# Designing a minibinder for a Cytophagales NUDIX protein

The target is a NUDIX domain-containing protein from Cytophagales.

Target sequence: METPAQNVTAVYGNKVRVRACGICIKEDKVLLINHALYGSEFWSPPGGGLEFGESVTECLKREFKEETGLIIEVGGMLFMHEFIRPPLHAIELFFNVLSWQGGLEIGRDPEFSGSEQIIKEVRFLSFKEINALPDQSVHAIFRKVSAPEDLFRLSGVV

Starting binder, 75 residues: MDEKEELKAIYRDFPGITPEEKEKVMEQVDEFIELLERAEEKNDPEGERAVRKLLSRLLYVVAEISDNNERRRRR

Predicted complex (target, then binder):
């Protein structure tokens, strides 16, 4: 029987997590989610952690639906990003999103009464907008590229 | 009891975030912990899973902010 401390550690610490993330381009803009914390913004591609028993493409479809409302067609893998900052250790796999259906919806819990949602908006951002963001306000991969086509030139571990 | 405090400590002690960022993170963590407790009291496993997922998402966001903060300092 696991203790409460072991249960938390089993979820977050001392494990390598796999996350699936999607690169979704519309008219040279990238679909990003703003995870606003009070006084701060953090923009990243939709995605999330792989659950036991699902494929990476099933994971990405699920996370896109949950976070953006979109039903997507997953394309090829583009690159991976390692994130090692204990207690987190994550491998993030980035896939091309070939197409989508539906309208953008902010992933939310409608039953929460306060401002407890961490996803504040879901938008397509141009690289002009992305490059104007402070470094700490956008996923690190966007500091390795300056235009939409550069995302498709990344390969391997970045 | 101990689980909730251990969970809070992971966020509270996360390295490399500013005091202002930490304050905001802990406000959100406290809200999510309260929601987790409510779901447990109702015997609502789907609600528990949903809240734990929100906590996991928050942790990854905090970690990305921390990593970006550290990279900026080393430039």
């Amino acid at each position: 029987m696991e203790t409460p401390a072991q249960n938390v550690t089993a979820v977050y610490g001392n494990k390598v997590r796999v996350r699936a993330c999607g690169i979704c381009i519309k008219e040279d803009k990238v679909l990003l989610i703003n995870h606003a914390l009070y006084g701060s913004e953090f923009w990243s591609p939709p995605g999330g952690g792989l659950e036991f028993g699902e494929s990476v493409t099933e994971c990405l479809k699920r996370e896109f639906k949950e976070e953006t409302g979109l039903i997507i067609e997953v394309g090829g893998m583009l690159f991976m990003h390692e994130f090692i900052r204990p207690p987190l250790h994550a491998i993030e796999l980035f896939f091309n999103v070939l197409s989508w259906q539906g309208g953008l919806e902010i992933g939310r819990d409608p039953e929460f009464s306060g401002s407890e949602q961490i996803i504040k908006e879901v938008r397509f951002l141009s690289f002009k907008e992305i490059n104007a963001l402070p470094d700490q306000s956008v996923h690190a991969i966007f500091r390795k590229v300056s235009a939409p086509e550069d995302l498709f030139r990344l390969s391997g571990v970045v | 009891m101990d689980e909730k405090e251990e969970l809070k400590a992971i966020y509270r002690d996360f390295p490399g975030i500013t005091p202002e960022e930490k304050e905001k993170v802990m406000e959100q963590v406290d809200e999510f912990i309260e929601l987790l407790e409510r779901a447990e009291e109702k015997n609502d496993p789907e609600g528990e899973r949903a809240v734990r997922k929100l906590l996991s998402r928050l942790l990854y966001v905090v970690a990305e902010i921390s990593d970006n903060n550290e990279r900026r300092r080393r430039r």

Every structure and outcome here is a computed prediction, and none has been checked by experiment.

## Round 1

The first replacement is F to I at position 14, where a binder loop rests against the target's R85 and P87. Predicted binding is essentially unchanged, so the starting design remains the parent sequence. I14 finds no lasting contact, suggesting that the ring's packing contributes little here.

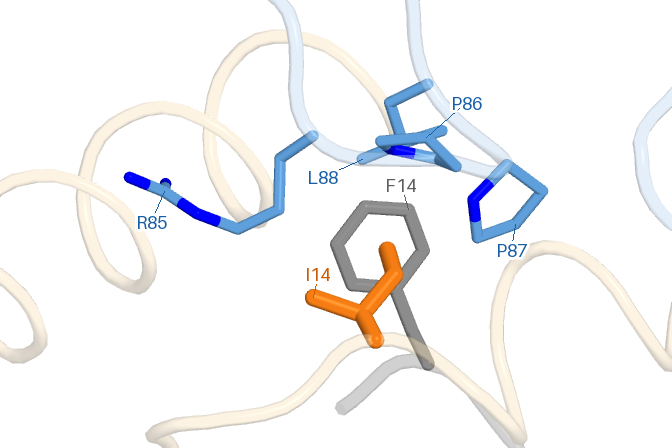
F to I at position 14 near target R85 and P87, with the old side chain gray, the new one orange and target residues blue. Only one of the repeated predictions is pictured each time, with dashes for its possible hydrogen bonds; some don't hold up in repeat predictions, and the text doesn't count them.

## Round 2

Three replacements come together: V to I at position 25, A to R at 50 and E to Q at 64. V25 grazes target L37, and A50 has no stable partner. E64 lies against target F42 and F83, close to the negative E92.

This design is predicted to bind more tightly and becomes the parent sequence. I25 and R50 add no firm contacts. Q64 keeps the packing without the charge, and the binder's Y60 gains a hydrogen bond to target E92. Relief of repulsion is a plausible reason, though no replacement is tested alone.

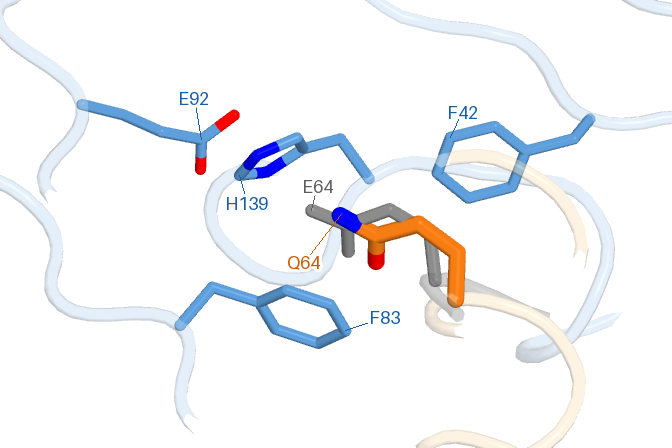
E to Q at position 64, with target F42, F83 and E92.

## Round 3

Next come F to L at position 14, P to R at 15 and E to M at 31. F14 contacts target R85 and P87, P15 brushes P86, and E31 hydrogen-bonds to Y38.

The result is about as good a predicted binder as the parent sequence, which stays. L14 loses the ring's contacts, R15 puts positive charge beside target R85, and M31 settles against E116. These effects may be small or may cancel.

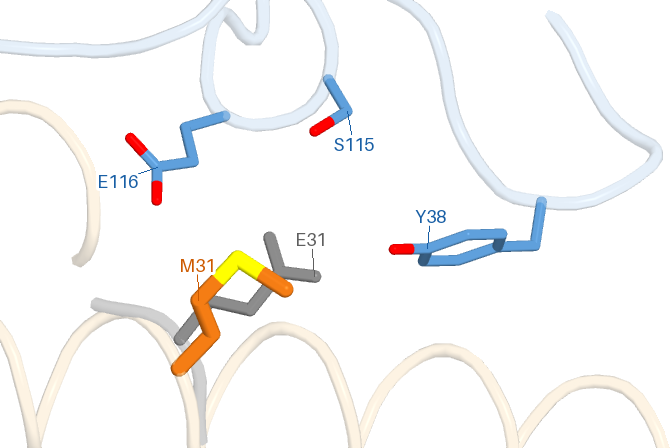
E to M at position 31, with target Y38 and E116.

## Round 4

The replacements are E to Y at position 27, K to E at 53 and L to W at 58. E27 skims target Y38, and L58 leans on L37. K53 forms salt bridges with target E63 and E66, near R62.

The combination is computed to be unfavorable and is dropped. Y27 packs against target Y38, and W58 reaches both L37 and I118. E53 pairs with R62 but faces the acidic E51, E63 and E66, so repulsion may outweigh the added packing.

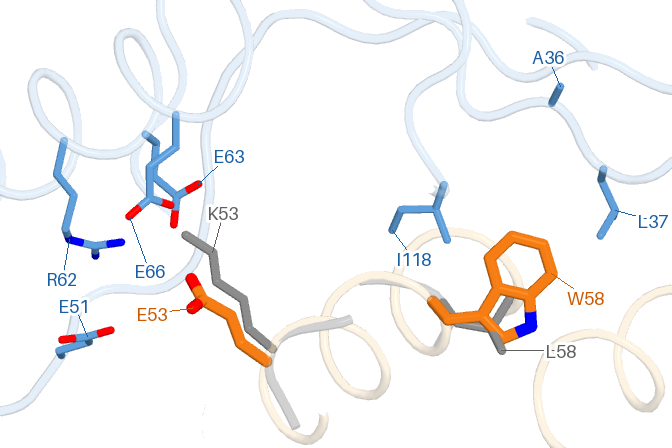
K to E at position 53 and L to W at 58, with target L37, E51, R62, E63, E66 and I118.

## Round 5

I to V at position 65 shortens a side chain in the binder's third helix that only grazes target L37. The variant is a better predicted binder and takes over as the parent sequence.

V65 nestles against target F42 and Q136, perhaps fitting more easily with one carbon fewer. Far away, the binder's E6 gains contacts with target A10 and V11, so the benefit may not be purely local.

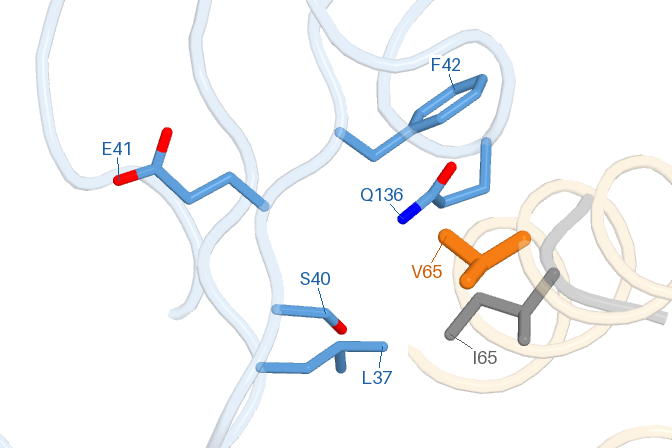
I to V at position 65, with target L37, F42 and Q136.

## Round 6

E to Q at position 6 alters a first-helix residue that lies along target A10, V11 and Y12 and hydrogen-bonds to the backbone of V11, Y12 and G13. The variant is predicted to bind more weakly and is set aside.

Q6 only brushes this stretch. A carboxylate accepts hydrogen bonds from backbone NH groups more strongly than a neutral amide does, which may explain the loss.

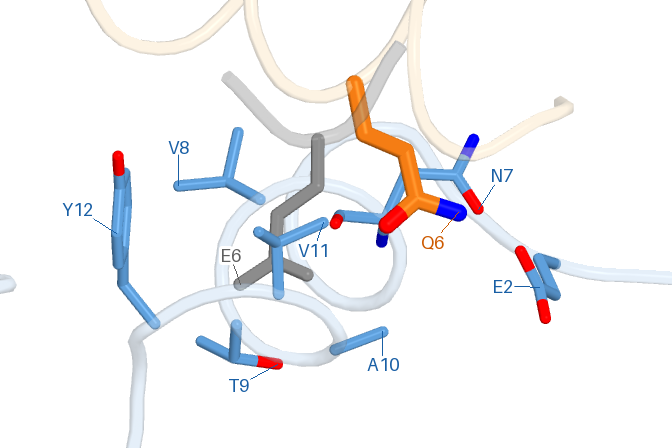
E to Q at position 6, with target A10, V11 and Y12.

## Round 7

S to A at position 56 removes a third-helix hydroxyl from a residue in faint contact with target Y12 and R17. The replacement is computed to be unfavorable, and S56 stays.

A56 has no lasting partner, and the binder's E3 and E6 lose contacts with target A10 and V11. The local contacts are too slight to explain the outcome.

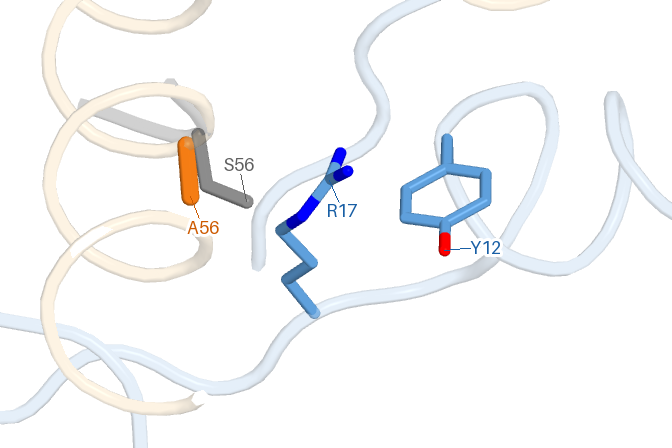
S to A at position 56, with target Y12 and R17.

## Round 8

This round makes four replacements: E to Q at position 3, E to R at 6, F to A at 14 and V to L at 61. E3 and E6 hold the target segment around Y12 through packing and hydrogen bonds. F14 touches target R85, and V61 sits against H35, L37 and F42.

Predicted binding is far weaker, and the set is discarded. Q3 and A14 lose their partners, R6 rests only on target V8, and L61 keeps the same neighbors. Losing the glutamates' hydrogen bonds probably contributes, in line with round 6.

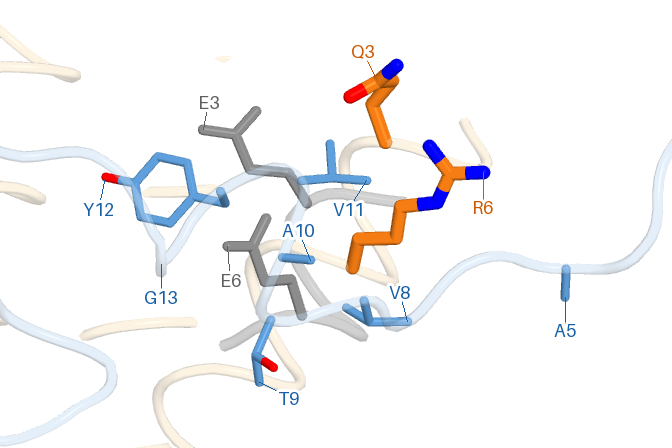
E to R at position 6 and E to Q at 3, with target V8, V11, Y12 and G13.

## Round 9

Here the replacements are L to F at position 7, E to A at 31, R to K at 49 and Y to F at 60. L7 contacts target Y12, E31 lies near E116, and R49 forms a salt bridge with E51. Y60 packs against target R19, L88 and E92, hydrogen-bonding to the last.

The design is a poorer predicted binder, so the parent sequence stands. F7 adds contact with target V8, while A31 and K49 merely graze E116 and E51. F60 still packs but has no hydroxyl to offer E92. Either lost polar interaction could be responsible.

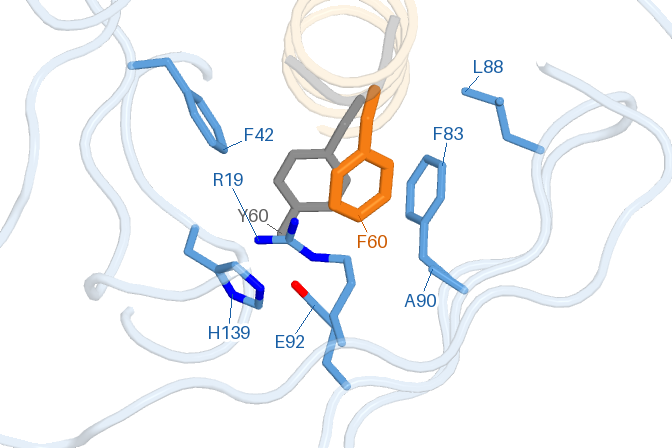
Y to F at position 60, with target R19, F83, A90 and E92.

## Round 10

R to N at position 38 joins L to D at 59 and Q to F at 64. The binder's R38 has no regular partner, L59 rests on target Y12, and Q64 on F42 and F83.

The trio is computed to be strongly unfavorable and goes no further. N38 makes no stable contact, D59 gains a salt bridge with target R17, and F64 extends to H81 and H139. Despite these gains, placing a charge against the nonpolar Y12 and L88 may be costly, and the ring may crowd its site.

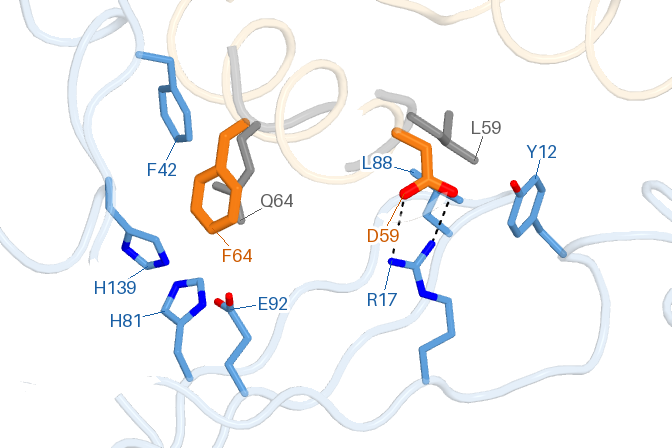
Q to F at position 64 and L to D at 59, with target Y12, R17, F42, H81, L88 and H139.

## Round 11

The replacements are E to V at position 3, R to H at 50 and Q to V at 64. E3 hydrogen-bonds to target Y12, R50 pairs with D109 in the current parent sequence, and Q64 contacts F42 and F83.

This variant is predicted to bind much more weakly and is not kept. V3 just reaches target V8, H50 touches D109 without a salt bridge, and V64 retains both aromatic neighbors. The lost polar bonds may matter, as may valine's modest helix-forming tendency.

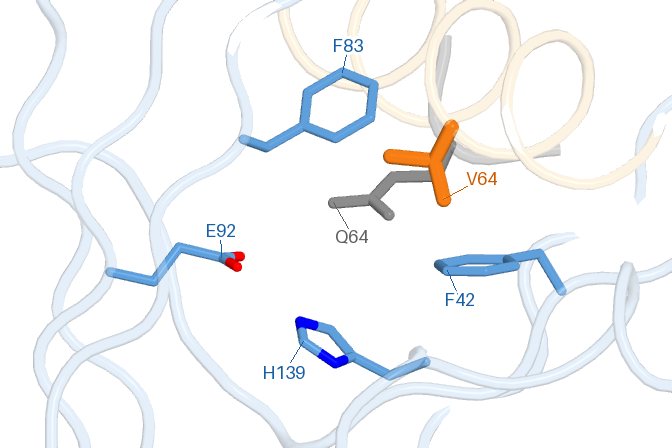
Q to V at position 64, with target F42, F83 and E92.

## Round 12

R to Y at position 49 changes a third-helix residue that forms a salt bridge with target E51, near the positive R62. The replacement is computed to be unfavorable, so arginine stays.

Y49 packs against target E51 and hydrogen-bonds to it, apparently a poor substitute for the charge pair. Lysine in round 9 also lacks that bridge, suggesting that arginine's reach and shape matter too.

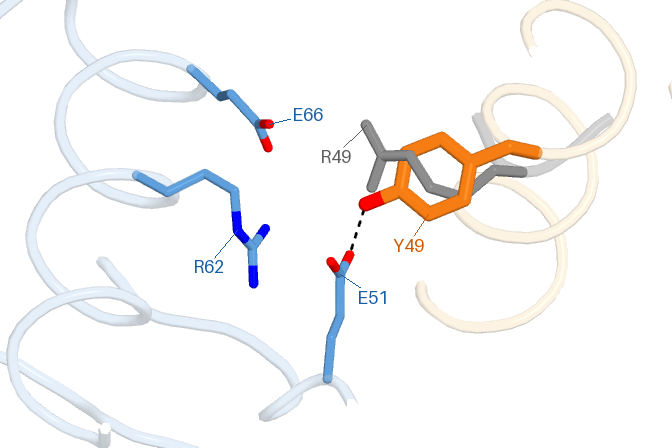
R to Y at position 49, with target E51, R62 and E66.

## Round 13

Four positions change: K to S at 24, Q to S at 28, R to D at 50 and L to M at 58. K24 rests on target Y38, Q28 skims Y38 and S115, R50 pairs with D109, and L58 contacts L37.

A much poorer predicted binder results, leaving the parent sequence in place. S24 and M58 keep their partners, while S28 and D50 have none. Reversing the charge that paired with target D109 is one possible cause among the four.

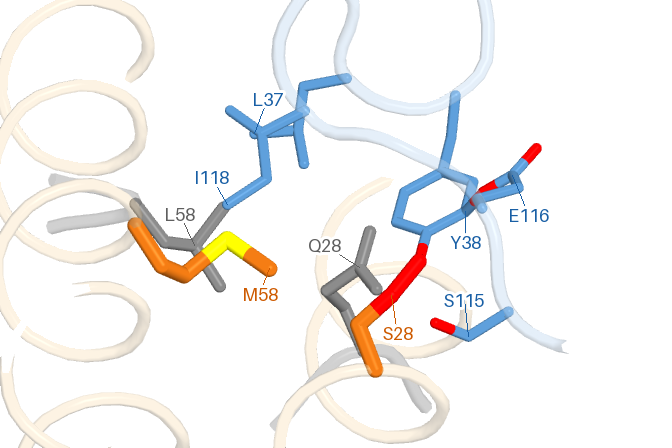
L to M at position 58 and Q to S at 28, with target L37, Y38 and S115.

## Round 14

F to V at position 14 revisits the loop residue lying against target R85. The variant is predicted to bind more weakly and is dropped.

V14 touches target P87 instead, and the binder's E3 and E6 lose contacts with A10 and V11. Since isoleucine and leucine give up the R85 contact in earlier designs without a net penalty, that loss alone is an unconvincing explanation.

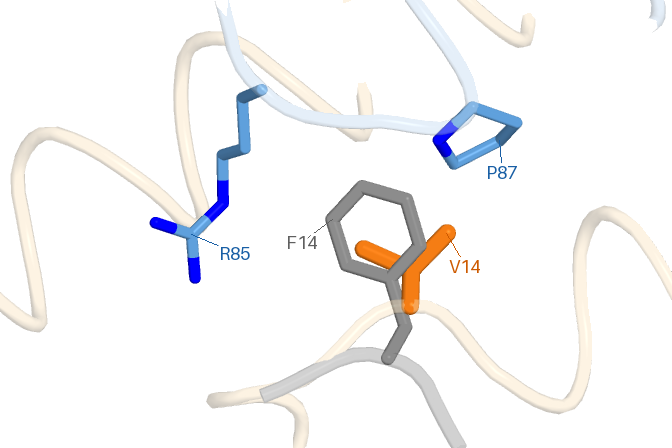
F to V at position 14, with target R85 and P87.

## Round 15

V to A at position 62 trims a third-helix side chain that just reaches target L37. This is computed to be unfavorable, and V62 is retained.

A62 still grazes L37, while the distant binder residue E3 loses its hold on target V11 and Y12. The local contacts offer no clear reason.

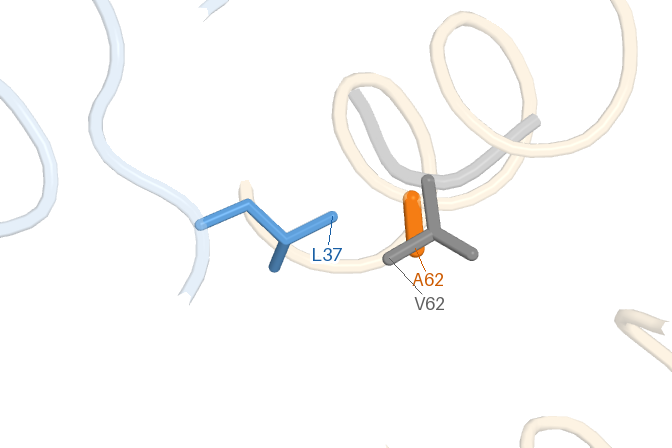
V to A at position 62, with target L37.

## Round 16

The replacements are Q to S at position 28, R to E at 57, Q to L at 64 and N to I at 69. Q28 brushes target Y38 and S115, Q64 contacts F42 and F83, and N69 touches Q136. R57, close to target R19, packs against H35 and I118, hydrogen-bonds to the G47 backbone, and forms salt bridges with E63 and E67.

The design is a poorer predicted binder and is set aside. S28 hydrogen-bonds to target Y38, and L64 and I69 keep their neighbors. E57 pairs with R19 but brings negative charge near E67, a possible source of the penalty.

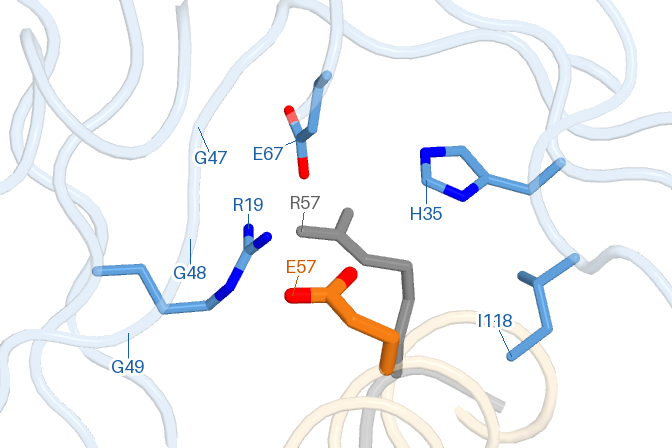
R to E at position 57, with target R19, H35 and E67.

## Round 17

This round combines L to Y at position 7, Q to R at 28, R to T at 57 and R to W at 71. L7 rests on target Y12, Q28 skims Y38 and S115, and R71 has no stable partner. R57 holds its salt bridges with target E63 and E67, near R19.

The design is predicted to bind more tightly and becomes the parent sequence. The binder shifts on the target: Y7 covers V8 and Y12, R28 meets E116, and W71 lies against D135 and R143. T57 keeps only I118, and E3 loses its contacts with V11 and Y12.

New packing may offset these losses, though no replacement can be credited alone. Both T57 and the earlier E57 give up arginine's salt bridges, but threonine adds no charge to this acidic site.

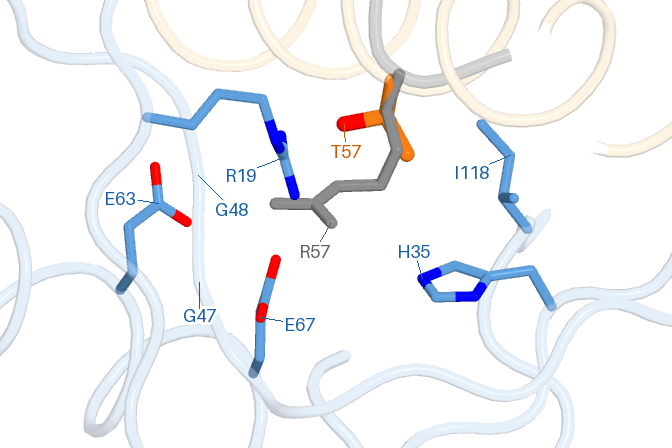
R to T at position 57, with target R19, E63, E67 and I118.

## What this target wants from a binder

The best design comes from round 17 and also carries the replacements from rounds 2 and 5. It is a far better predicted binder than the starting design, with a confidently modelled interface.

Final sequence: MDEKEEYKAIYRDFPGITPEEKEKIMERVDEFIELLERAEEKNDPEGERRVRKLLSTLLYVVAQVSDNNEWRRRR

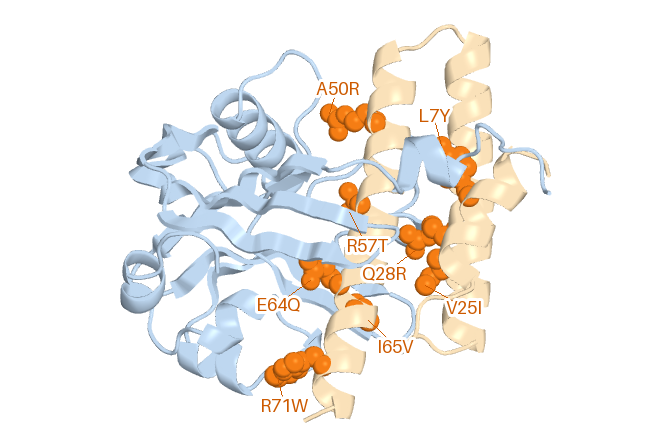
The final complex, with the target pale blue, the binder pale orange and side chains that differ from the start as orange spheres.

The binder's third helix carries most of the modelled interface. The predictions favor arginine at 49 and lysine at 53 facing the target's acidic E51, E63 and E66, with arginine at 50 alongside. Farther along, they favor leucine at 59 against target Y12, tyrosine at 60 bonding to E92, and neutral glutamine at 64 against F42 and F83. Valines at 61, 62 and 65 cover target L37, and serine is preferred to alanine at 56.

At the edges, the predictions favor glutamate over glutamine at binder position 6, although its backbone hydrogen bonds do not persist in the final pose. The best design also has aromatic rings at 7 and 71, arginine at 28 and neutral threonine at 57, supported only as a group.

The predictions argue against acidic residues at binder positions 50, 53, 57 and 59, and against hydrophobic replacements at 64, although all of that evidence comes from combined changes. Extra contacts alone do not ensure tighter predicted binding, particularly when they bring a mismatched charge.